An antibody Fv against a Methylococcaceae plasmid stabilization protein

The target, a plasmid stabilization system protein from Methylococcaceae, or possibly one domain of it: MKFYFHPQAREELEQAIQFYKSQQAGLEKRFLEAVDDAITRVCRNPLIYRKIDESARKCRLLHFPYAVIFRLASEQIEIVAIMHIRRQPDYWKNRK

The starting Fv: VH: EVQLVESGGGLVQPGGSLRLSCAASEFYLDQYAMSWVRQAPGKGLEWVSVIYEKGKTYYADSVKGRFTISRDNSKNTLYLQMNSLRAEDTGVYYCARDLYTILKYWGQGTLVTVSS VL: DIQMTQSPSSLSASVGDRVTITCQASQDISNDLNWYQQKPGKAPKLLIFDSSLLRTGVPSRFSASGSGTDFTFTISSLQPEDIATYYCHQDKTVPQTFGQGTRLEIK

In silico complex, binder last:
Amino acid sequence: MKFYFHPQAREELEQAIQFYKSQQAGLEKRFLEAVDDAITRVCRNPLIYRKIDESARKCRLLHFPYAVIFRLASEQIEIVAIMHIRRQPDYWKNRK
Amino acid sequence: EVQLVESGGGLVQPGGSLRLSCAASEFYLDQYAMSWVRQAPGKGLEWVSVIYEKGKTYYADSVKGRFTISRDNSKNTLYLQMNSLRAEDTGVYYCARDLYTILKYWGQGTLVTVSS
Amino acid sequence: DIQMTQSPSSLSASVGDRVTITCQASQDISNDLNWYQQKPGKAPKLLIFDSSLLRTGVPSRFSASGSGTDFTFTISSLQPEDIATYYCHQDKTVPQTFGQGTRLEIK
Repeated sequence: MKFYFHPQAREELEQAIQFYKSQQAGLEKRFLEAVDDAITRVCRNPLIYRKIDESARKCRLLHFPYAVIFRLASEQIEIVAIMHIRRQPDYWKNRK
Repeated sequence: EVQLVESGGGLVQPGGSLRLSCAASEFYLDQYAMSWVRQAPGKGLEWVSVIYEKGKTYYADSVKGRFTISRDNSKNTLYLQMNSLRAEDTGVYYCARDLYTILKYWGQGTLVTVSS
Repeated sequence: DIQMTQSPSSLSASVGDRVTITCQASQDISNDLNWYQQKPGKAPKLLIFDSSLLRTGVPSRFSASGSGTDFTFTISSLQPEDIATYYCHQDKTVPQTFGQGTRLEIK
């Protein structure tokens, strides 16, 4: 299934990359692999992830305290947020 | 699943031109960097060019001034315009999705033969 | 430009053997080294990134280590499906560069 990032989700991805790079060399690359794995799982079986509101669903990353927040529309998946699990649970809700 | 399909290869004389295409599916090209990598027959891999999601481009010295990487976001297609072709440009040309220099997804390649 | 020197250029081994390939960078590239497998007529496949990290789904018999200028790739127990050419690749600087490749064959 085709996917795309909301611009603010892309910014969050880049912010997380910069954070992990500053913590340990190579850790940002592990994070990127985990993000790609989560997106791959979402694109294969989006409906196995229960809704967390009227339209959005959540897929947690392996080994990192982040989740992919996504919406399923017709034949596309919108990556709404790359959310740290300790942030306010709905800060992304008004992203279109 | 993410797919990349190259086309436009063929036989061309030295000094000629070709334009390669790489059609992307399952993702949007303008959200990733995209690279071209080539391989001469029986030889190793050679990185050729990259275009970043914001449009910045870089080239290997061996092709600089002769090749131009570009994309058409409305068609979700990457291009490599190859001018002033030389025998040493002969090879299989792959496009690859490039995220923070990790070349995880590759196309099948398209063969370019430069011969008189 | 960063030169990548890979050795050996070719290698024959038996099923079950431990196989080791080395890669040397002309200058310090930290951990910015990747390993690819390429089977005849196919595109390269990423196996290992950041010197030592296995891509998801790559069998555990593949491993790699190193930092700086000297890098090692190992197959702990060679399998028939491992017949391929293996490339190291530095991604620290542009132009990105690849080693010359190691062709691996089964005896």

Binder residues carry H: or L: for the heavy or light chain, and target residues have no prefix. Numbering is sequential along each chain and follows no antibody scheme.

The site has two main parts. CDR-H1 lies along the target's N-terminal segment, M1 to F5, and reaches R10 and Q76. CDR-H3 and the light chain meet a helix that presents K29, R30, L32, E33 and D36, a mostly charged face with E14 and I17 on a neighboring helix. None of these antibodies has been made or assayed, so every structure and binding effect here is a prediction.

1. L:D32N, in CDR-L1, is predicted to bind more tightly than the starting Fv. The aspartate forms a salt bridge with K29, and the asparagine keeps that partner through a hydrogen bond. Since L:D50 and L:D91 also adjoin this lysine, a neutral amide may satisfy it with less crowding of negative charge. This design becomes the running best.

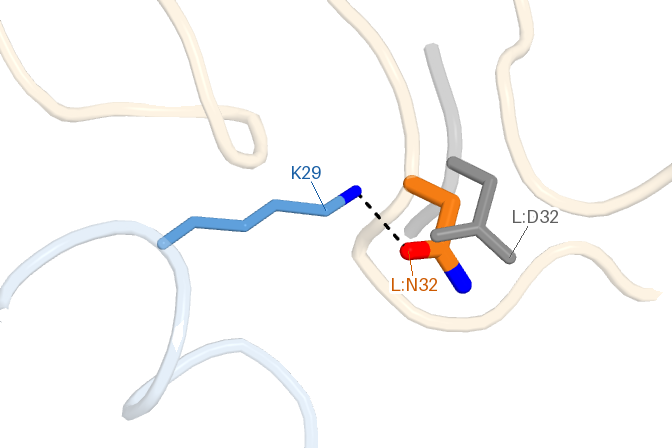
L:D32N beside K29, with the old side chain in gray, the new one in orange and the target in blue. Throughout, dashed lines are the polar contacts of just the one model drawn; the text goes by what most predictions agree on, which may be fewer bonds.

2. With L:L53Y in CDR-L2, the Fv is predicted to bind more tightly again. The leucine rests against R30; the tyrosine does so too and adds a hydrogen bond, while framework residue L:F49 now also reaches R30. A better fit around the arginine is a plausible reason, though the hydrogen bond need not be what matters. The change is carried forward.

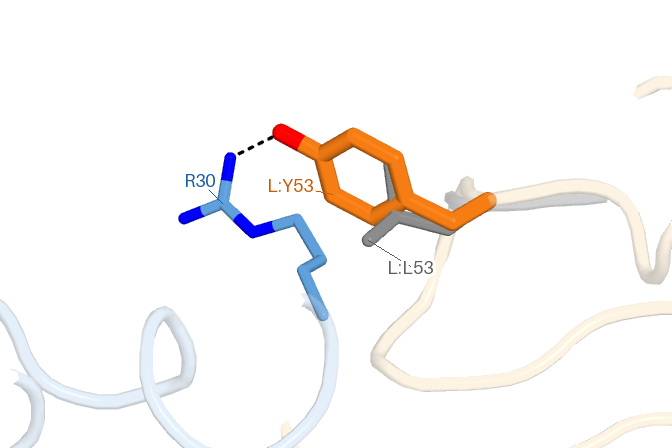
L:L53Y and the target's R30.

3. L:Y53W together with L:D91S, in CDR-L3, is predicted to bind more weakly. Tryptophan still covers R30, but without the hydrogen bond. Serine only grazes K29, where the aspartate makes a salt bridge, and L:D50 loses its packing against that lysine. The poorer hold on K29 is a likely cost, but the two changes cannot be separated, and neither is kept.

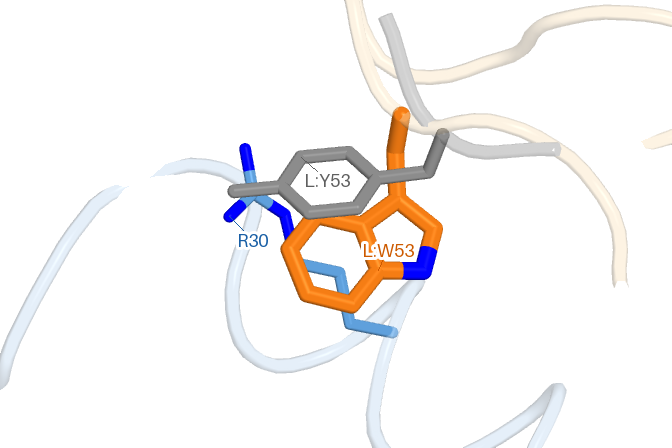
L:Y53W shown with R30.

4. The CDR-H1 pair H:E26L and H:Q31W is predicted to bind far more weakly. H:E26 hydrogen-bonds to the backbone of M1 and K2 and pairs its own backbone with that of F3, whereas leucine makes only glancing contact. Tryptophan at H:31 lies against F5, R10 and L13, but gives up the glutamine's packing with Y4 and hydrogen bond to the F5 backbone. Greasy surface seems a poor substitute for polar partners along this exposed main chain, and both changes are dropped.

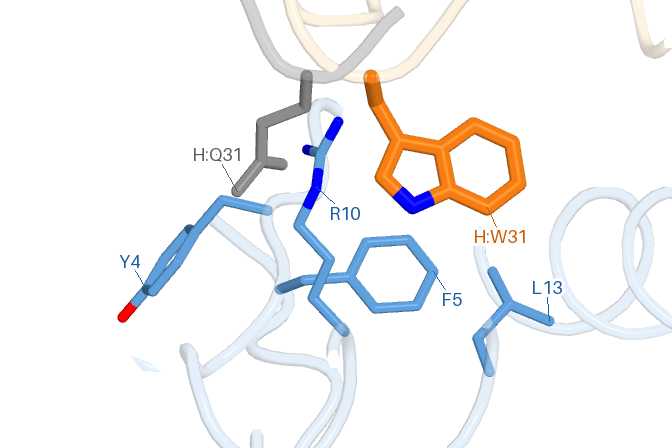
H:Q31W among Y4, F5, R10 and L13.

5. L:Y53V is predicted to bind about as tightly as the running best. Valine stays against R30 with no hydrogen bond. L:D50 loses its packing with K29, while H:Y100 gains contact with E14 and H:I102 with L32. The tyrosine's hydrogen bond therefore looks dispensable, which shifts suspicion in design 3 toward the serine or the tryptophan's bulk. L:Y53 stays.

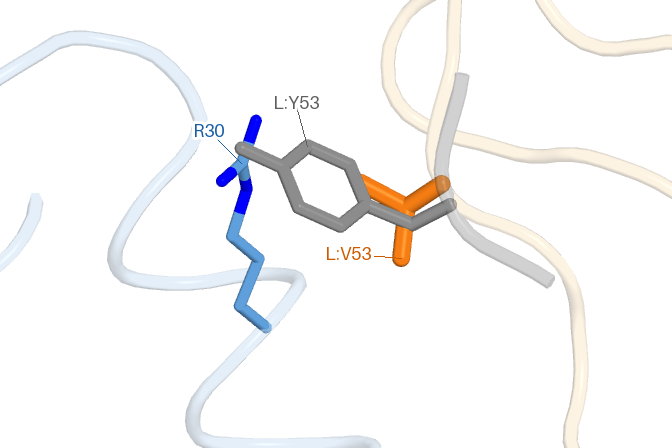
L:Y53V next to R30.

6. On its own, H:F27I in CDR-H1 is predicted to bind far more weakly. The phenylalanine sits against F3, but isoleucine leaves it and merely brushes K2. H:E26 loses its hydrogen bonds to the K2 and F3 backbone, and H:E1 loses a salt bridge it has with R44 in the running best. A new salt bridge from H:K54 to E14 does not compensate. The ring probably both grips F3 and holds the loop in register, so it is retained.

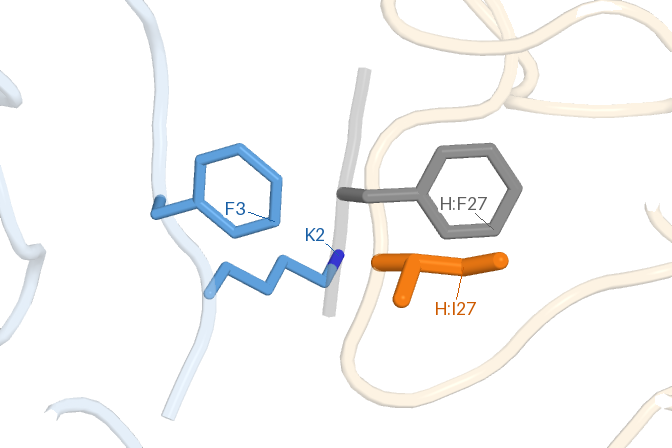
H:F27I with K2 and F3.

7. Combining H:Y28K in CDR-H1 with H:L99Y in CDR-H3 gives a design predicted to bind far more weakly. In the running best, H:Y28 lies across K2, F3 and Y4 and hydrogen-bonds to Q76, and H:L99 meets L32. The variant cannot be placed reliably on the target, so its contacts are unknown. A lysine near K2 could be repelled, or a tyrosine could crowd L32, but these are guesses. Neither change is adopted.

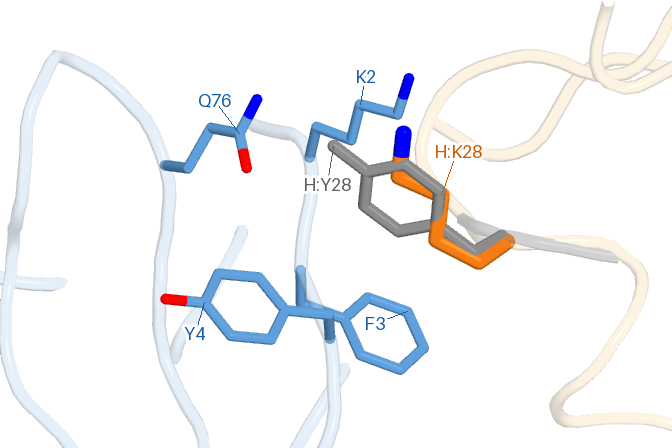
H:Y28K, laid onto the earlier design's pose, with K2, F3, Y4 and Q76.

8. H:Y100R in CDR-H3, made with L:N31T in CDR-L1, is predicted to bind more tightly. The tyrosine contacts I17, E28 and L32. Arginine keeps L32 and forms a salt bridge with E14, although it comes close to the like charge of R10. L:N31 has no persistent partner, and the threonine just skims A25. Elsewhere, H:Y28 packs against Q76 and the H:E1 bridge to R44 goes. A long aliphatic stem with a positive tip plausibly suits a leucine beside a glutamate, but the arginine's share is not isolated. Both changes enter the running best.

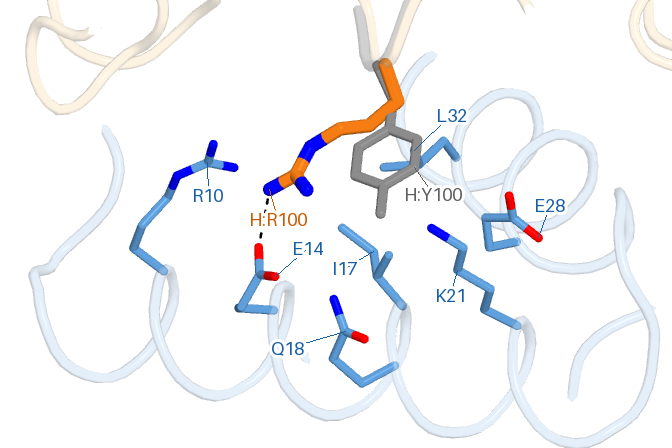
H:Y100R surrounded by target residues including R10, E14, I17, E28 and L32.

9. The design carrying H:D98N in CDR-H3 and L:R55K in CDR-L2 is predicted to bind more weakly. Neither residue at H:98 engages the target consistently, and both at L:55 are marginal neighbors of E33. H:L99 gains contact with E33 and H:R100 moves clear of R10, but H:E26 loses its backbone pairing with F3. Any effect appears indirect, and the pair is set aside.

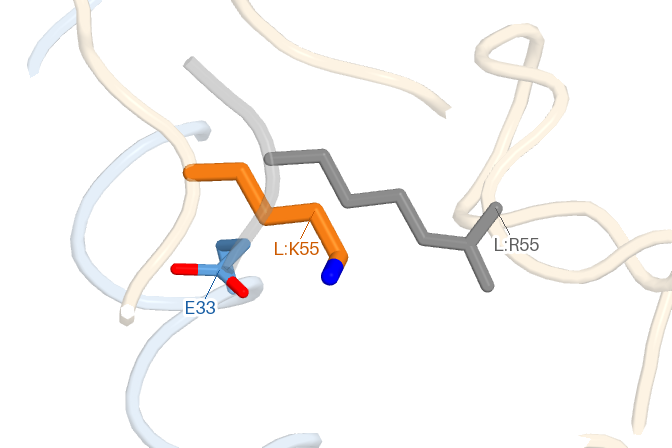
L:R55K near E33.

10. H:D98N alone is also predicted to bind more weakly. The position still has no lasting partner on the target. H:L99 and H:K104 gain packing with E33 and H:Y105 hydrogen-bonds to T40, but H:E26 loses its bonds to K2 and F3, and H:F27 comes off F3. The Fv may be shifting toward the helix at the expense of the strand. The running best is unchanged.

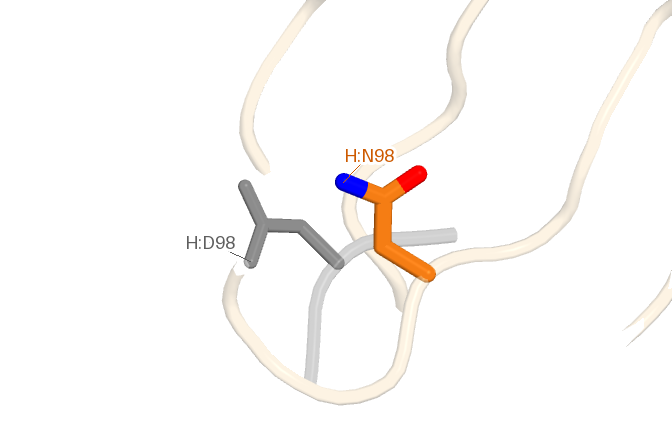
H:D98N, with no target residue near enough to draw.

11. L:S51A, in CDR-L2, leaves predicted binding essentially unchanged. Neither serine nor alanine makes regular contact with the target, so the hydroxyl seems to offer the interface little. The serine remains.

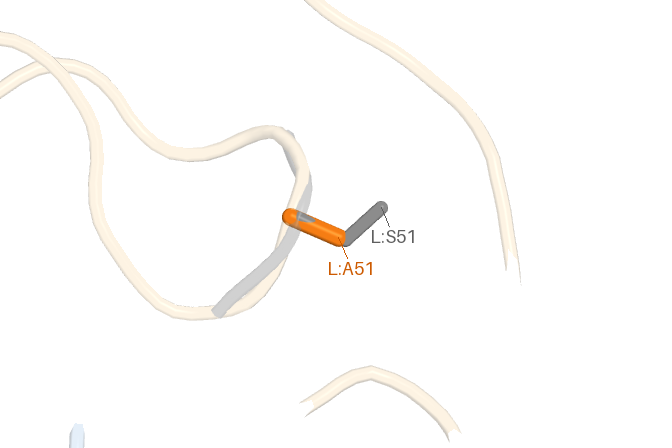
L:S51A, with no target residue in drawing range.

12. With H:Y28W and H:R100K, the Fv is predicted to bind far more weakly. Tryptophan keeps K2 and Y4 but loses F3 and Q76, including the hydrogen bond. Lysine preserves the E14 salt bridge and the L32 contact, adds I17 and avoids R10. Because the lysine does much the same job as arginine, a poorly accommodated indole is the more tempting explanation, though neither change is tried alone. Both are discarded.

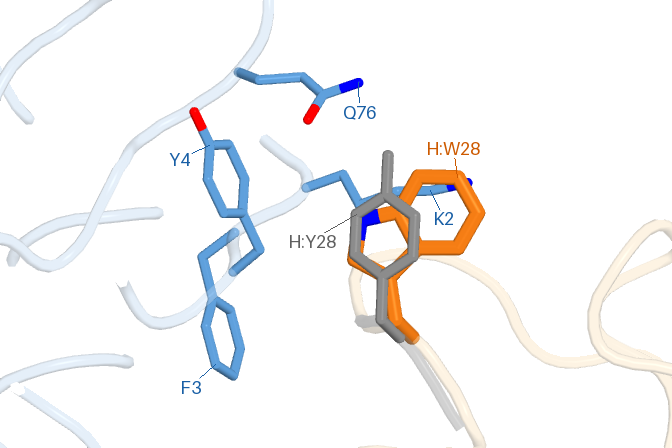
H:Y28W with K2, F3, Y4 and Q76.

13. L:F49Q in the framework, paired with L:D91Y, is predicted to bind far more weakly. In the running best, L:F49 spans K29, R30 and E33, and L:D91 pairs with the charge of K29. No trustworthy binding geometry emerges for the variant. Removing both a flat packing surface and a countercharge may undo the light chain's hold on this helix, and the original residues stay.

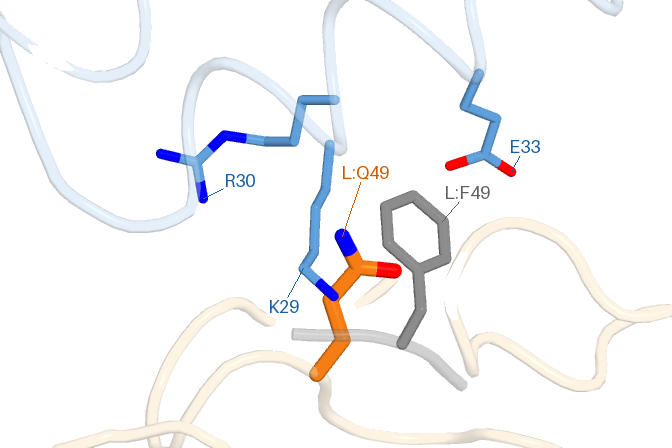
L:F49Q with K29, R30 and E33.

14. H:Y28L is predicted to bind about as well as the running best. Leucine contacts only Y4, giving up K2, F3 and the hydrogen bond to Q76. Those extra contacts appear inessential, so their loss alone is unlikely to explain designs 7 and 12. Charge, bulk or the accompanying changes may matter more there. The tyrosine is kept.

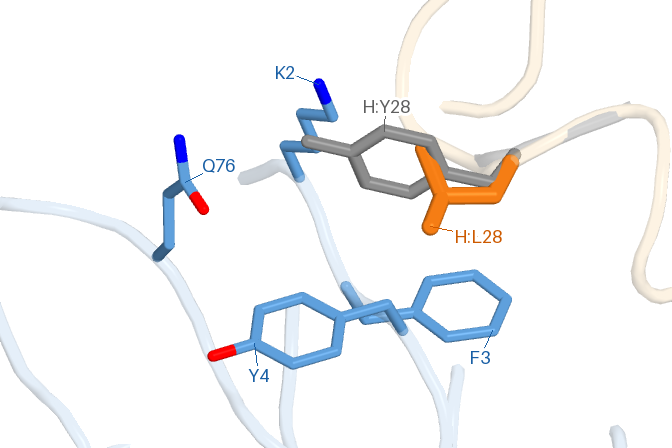
H:Y28L alongside K2, F3, Y4 and Q76.

15. H:Y52T in CDR-H2, combined with H:D98N, is predicted to bind more tightly. Neither position holds a target contact before or after. H:L99 gains E33 and H:R100 moves clear of R10, as in design 9, but this time the CDR-H1 contacts survive. Comparison with design 10 points to the threonine as helpful when H:N98 is present, perhaps through loop conformation, though the contacts do not reveal how. The pair is carried forward.

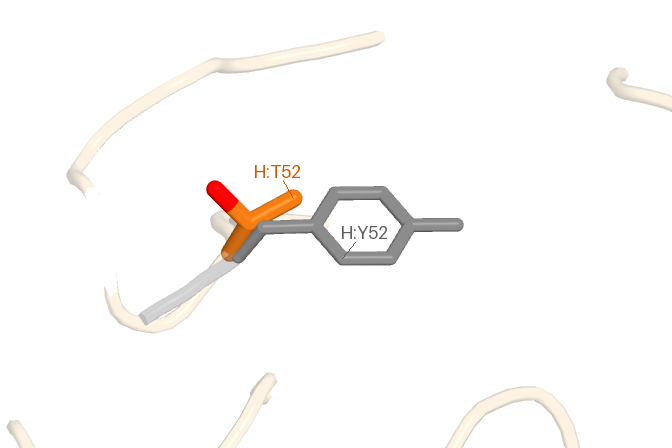
H:Y52T, with no target residue close enough to show.

16. L:R55K by itself makes no appreciable difference to predicted binding. Lysine, like arginine, sits at the fringe of E33 and preserves the charge. This fits with H:D98N being the liability in design 9. The arginine stays.

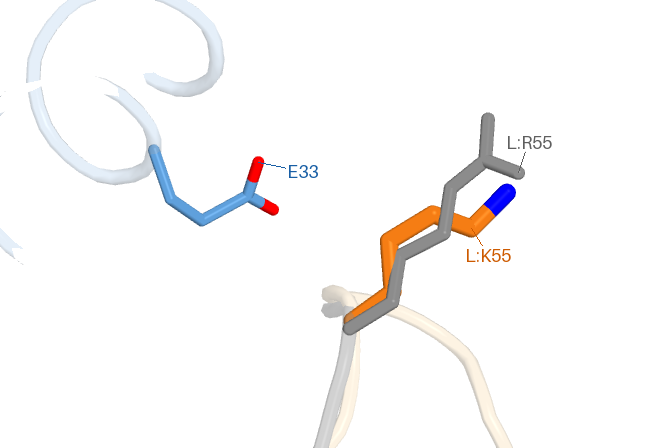
L:R55K and the target's E33.

The best design overall is design 15, which carries H:Y52T, H:D98N, H:Y100R, L:N31T, L:D32N and L:L53Y. It is predicted to bind far more tightly than the starting Fv, with a confidently modelled interface.

Its sequence: VH: EVQLVESGGGLVQPGGSLRLSCAASEFYLDQYAMSWVRQAPGKGLEWVSVITEKGKTYYADSVKGRFTISRDNSKNTLYLQMNSLRAEDTGVYYCARNLRTILKYWGQGTLVTVSS VL: DIQMTQSPSSLSASVGDRVTITCQASQDISTNLNWYQQKPGKAPKLLIFDSSYLRTGVPSRFSASGSGTDFTFTISSLQPEDIATYYCHQDKTVPQTFGQGTRLEIK

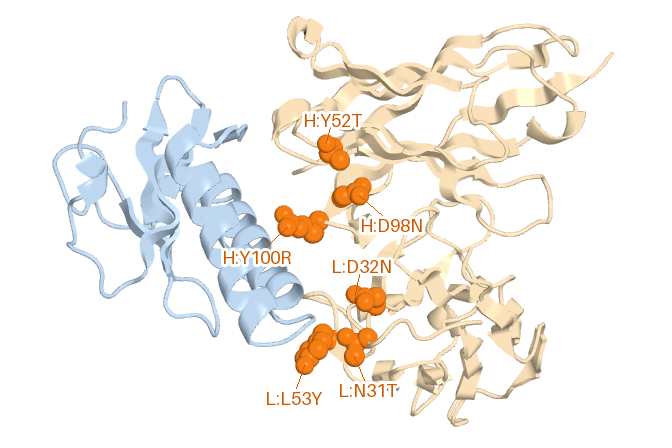
The final complex, with the target in pale blue, the binder in pale orange and side chains that differ from the start as orange spheres.

The predictions favor a binder that holds the N-terminal strand and the charged helix together. Along the strand, they favor an aromatic ring at H:27 against F3, flanked by polar H:E26 and H:Q31 to bond with the target's backbone. Tyrosine or leucine serves at H:28 against Y4.

On the helix, the favored arrangement surrounds K29 with a neutral amide at L:32 and an acid at L:91, with the L:F49 ring alongside and tyrosine or valine at L:53 against R30. H:R97 and H:K104 supply positive charge to D36 and E33 throughout, although they are never varied. H:L99 covers L32, and arginine at H:100, introduced with L:N31T, reaches from L32 to E14.

The predictions argue against replacing the H:27 ring with isoleucine, making both H:26 and H:31 hydrophobic, or introducing H:D98N without H:Y52T. Tryptophan or lysine at H:28 and removal of the L:91 acid also warrant caution, though each appears only in paired changes. New contacts elsewhere do not make up for a loosened strand in these models.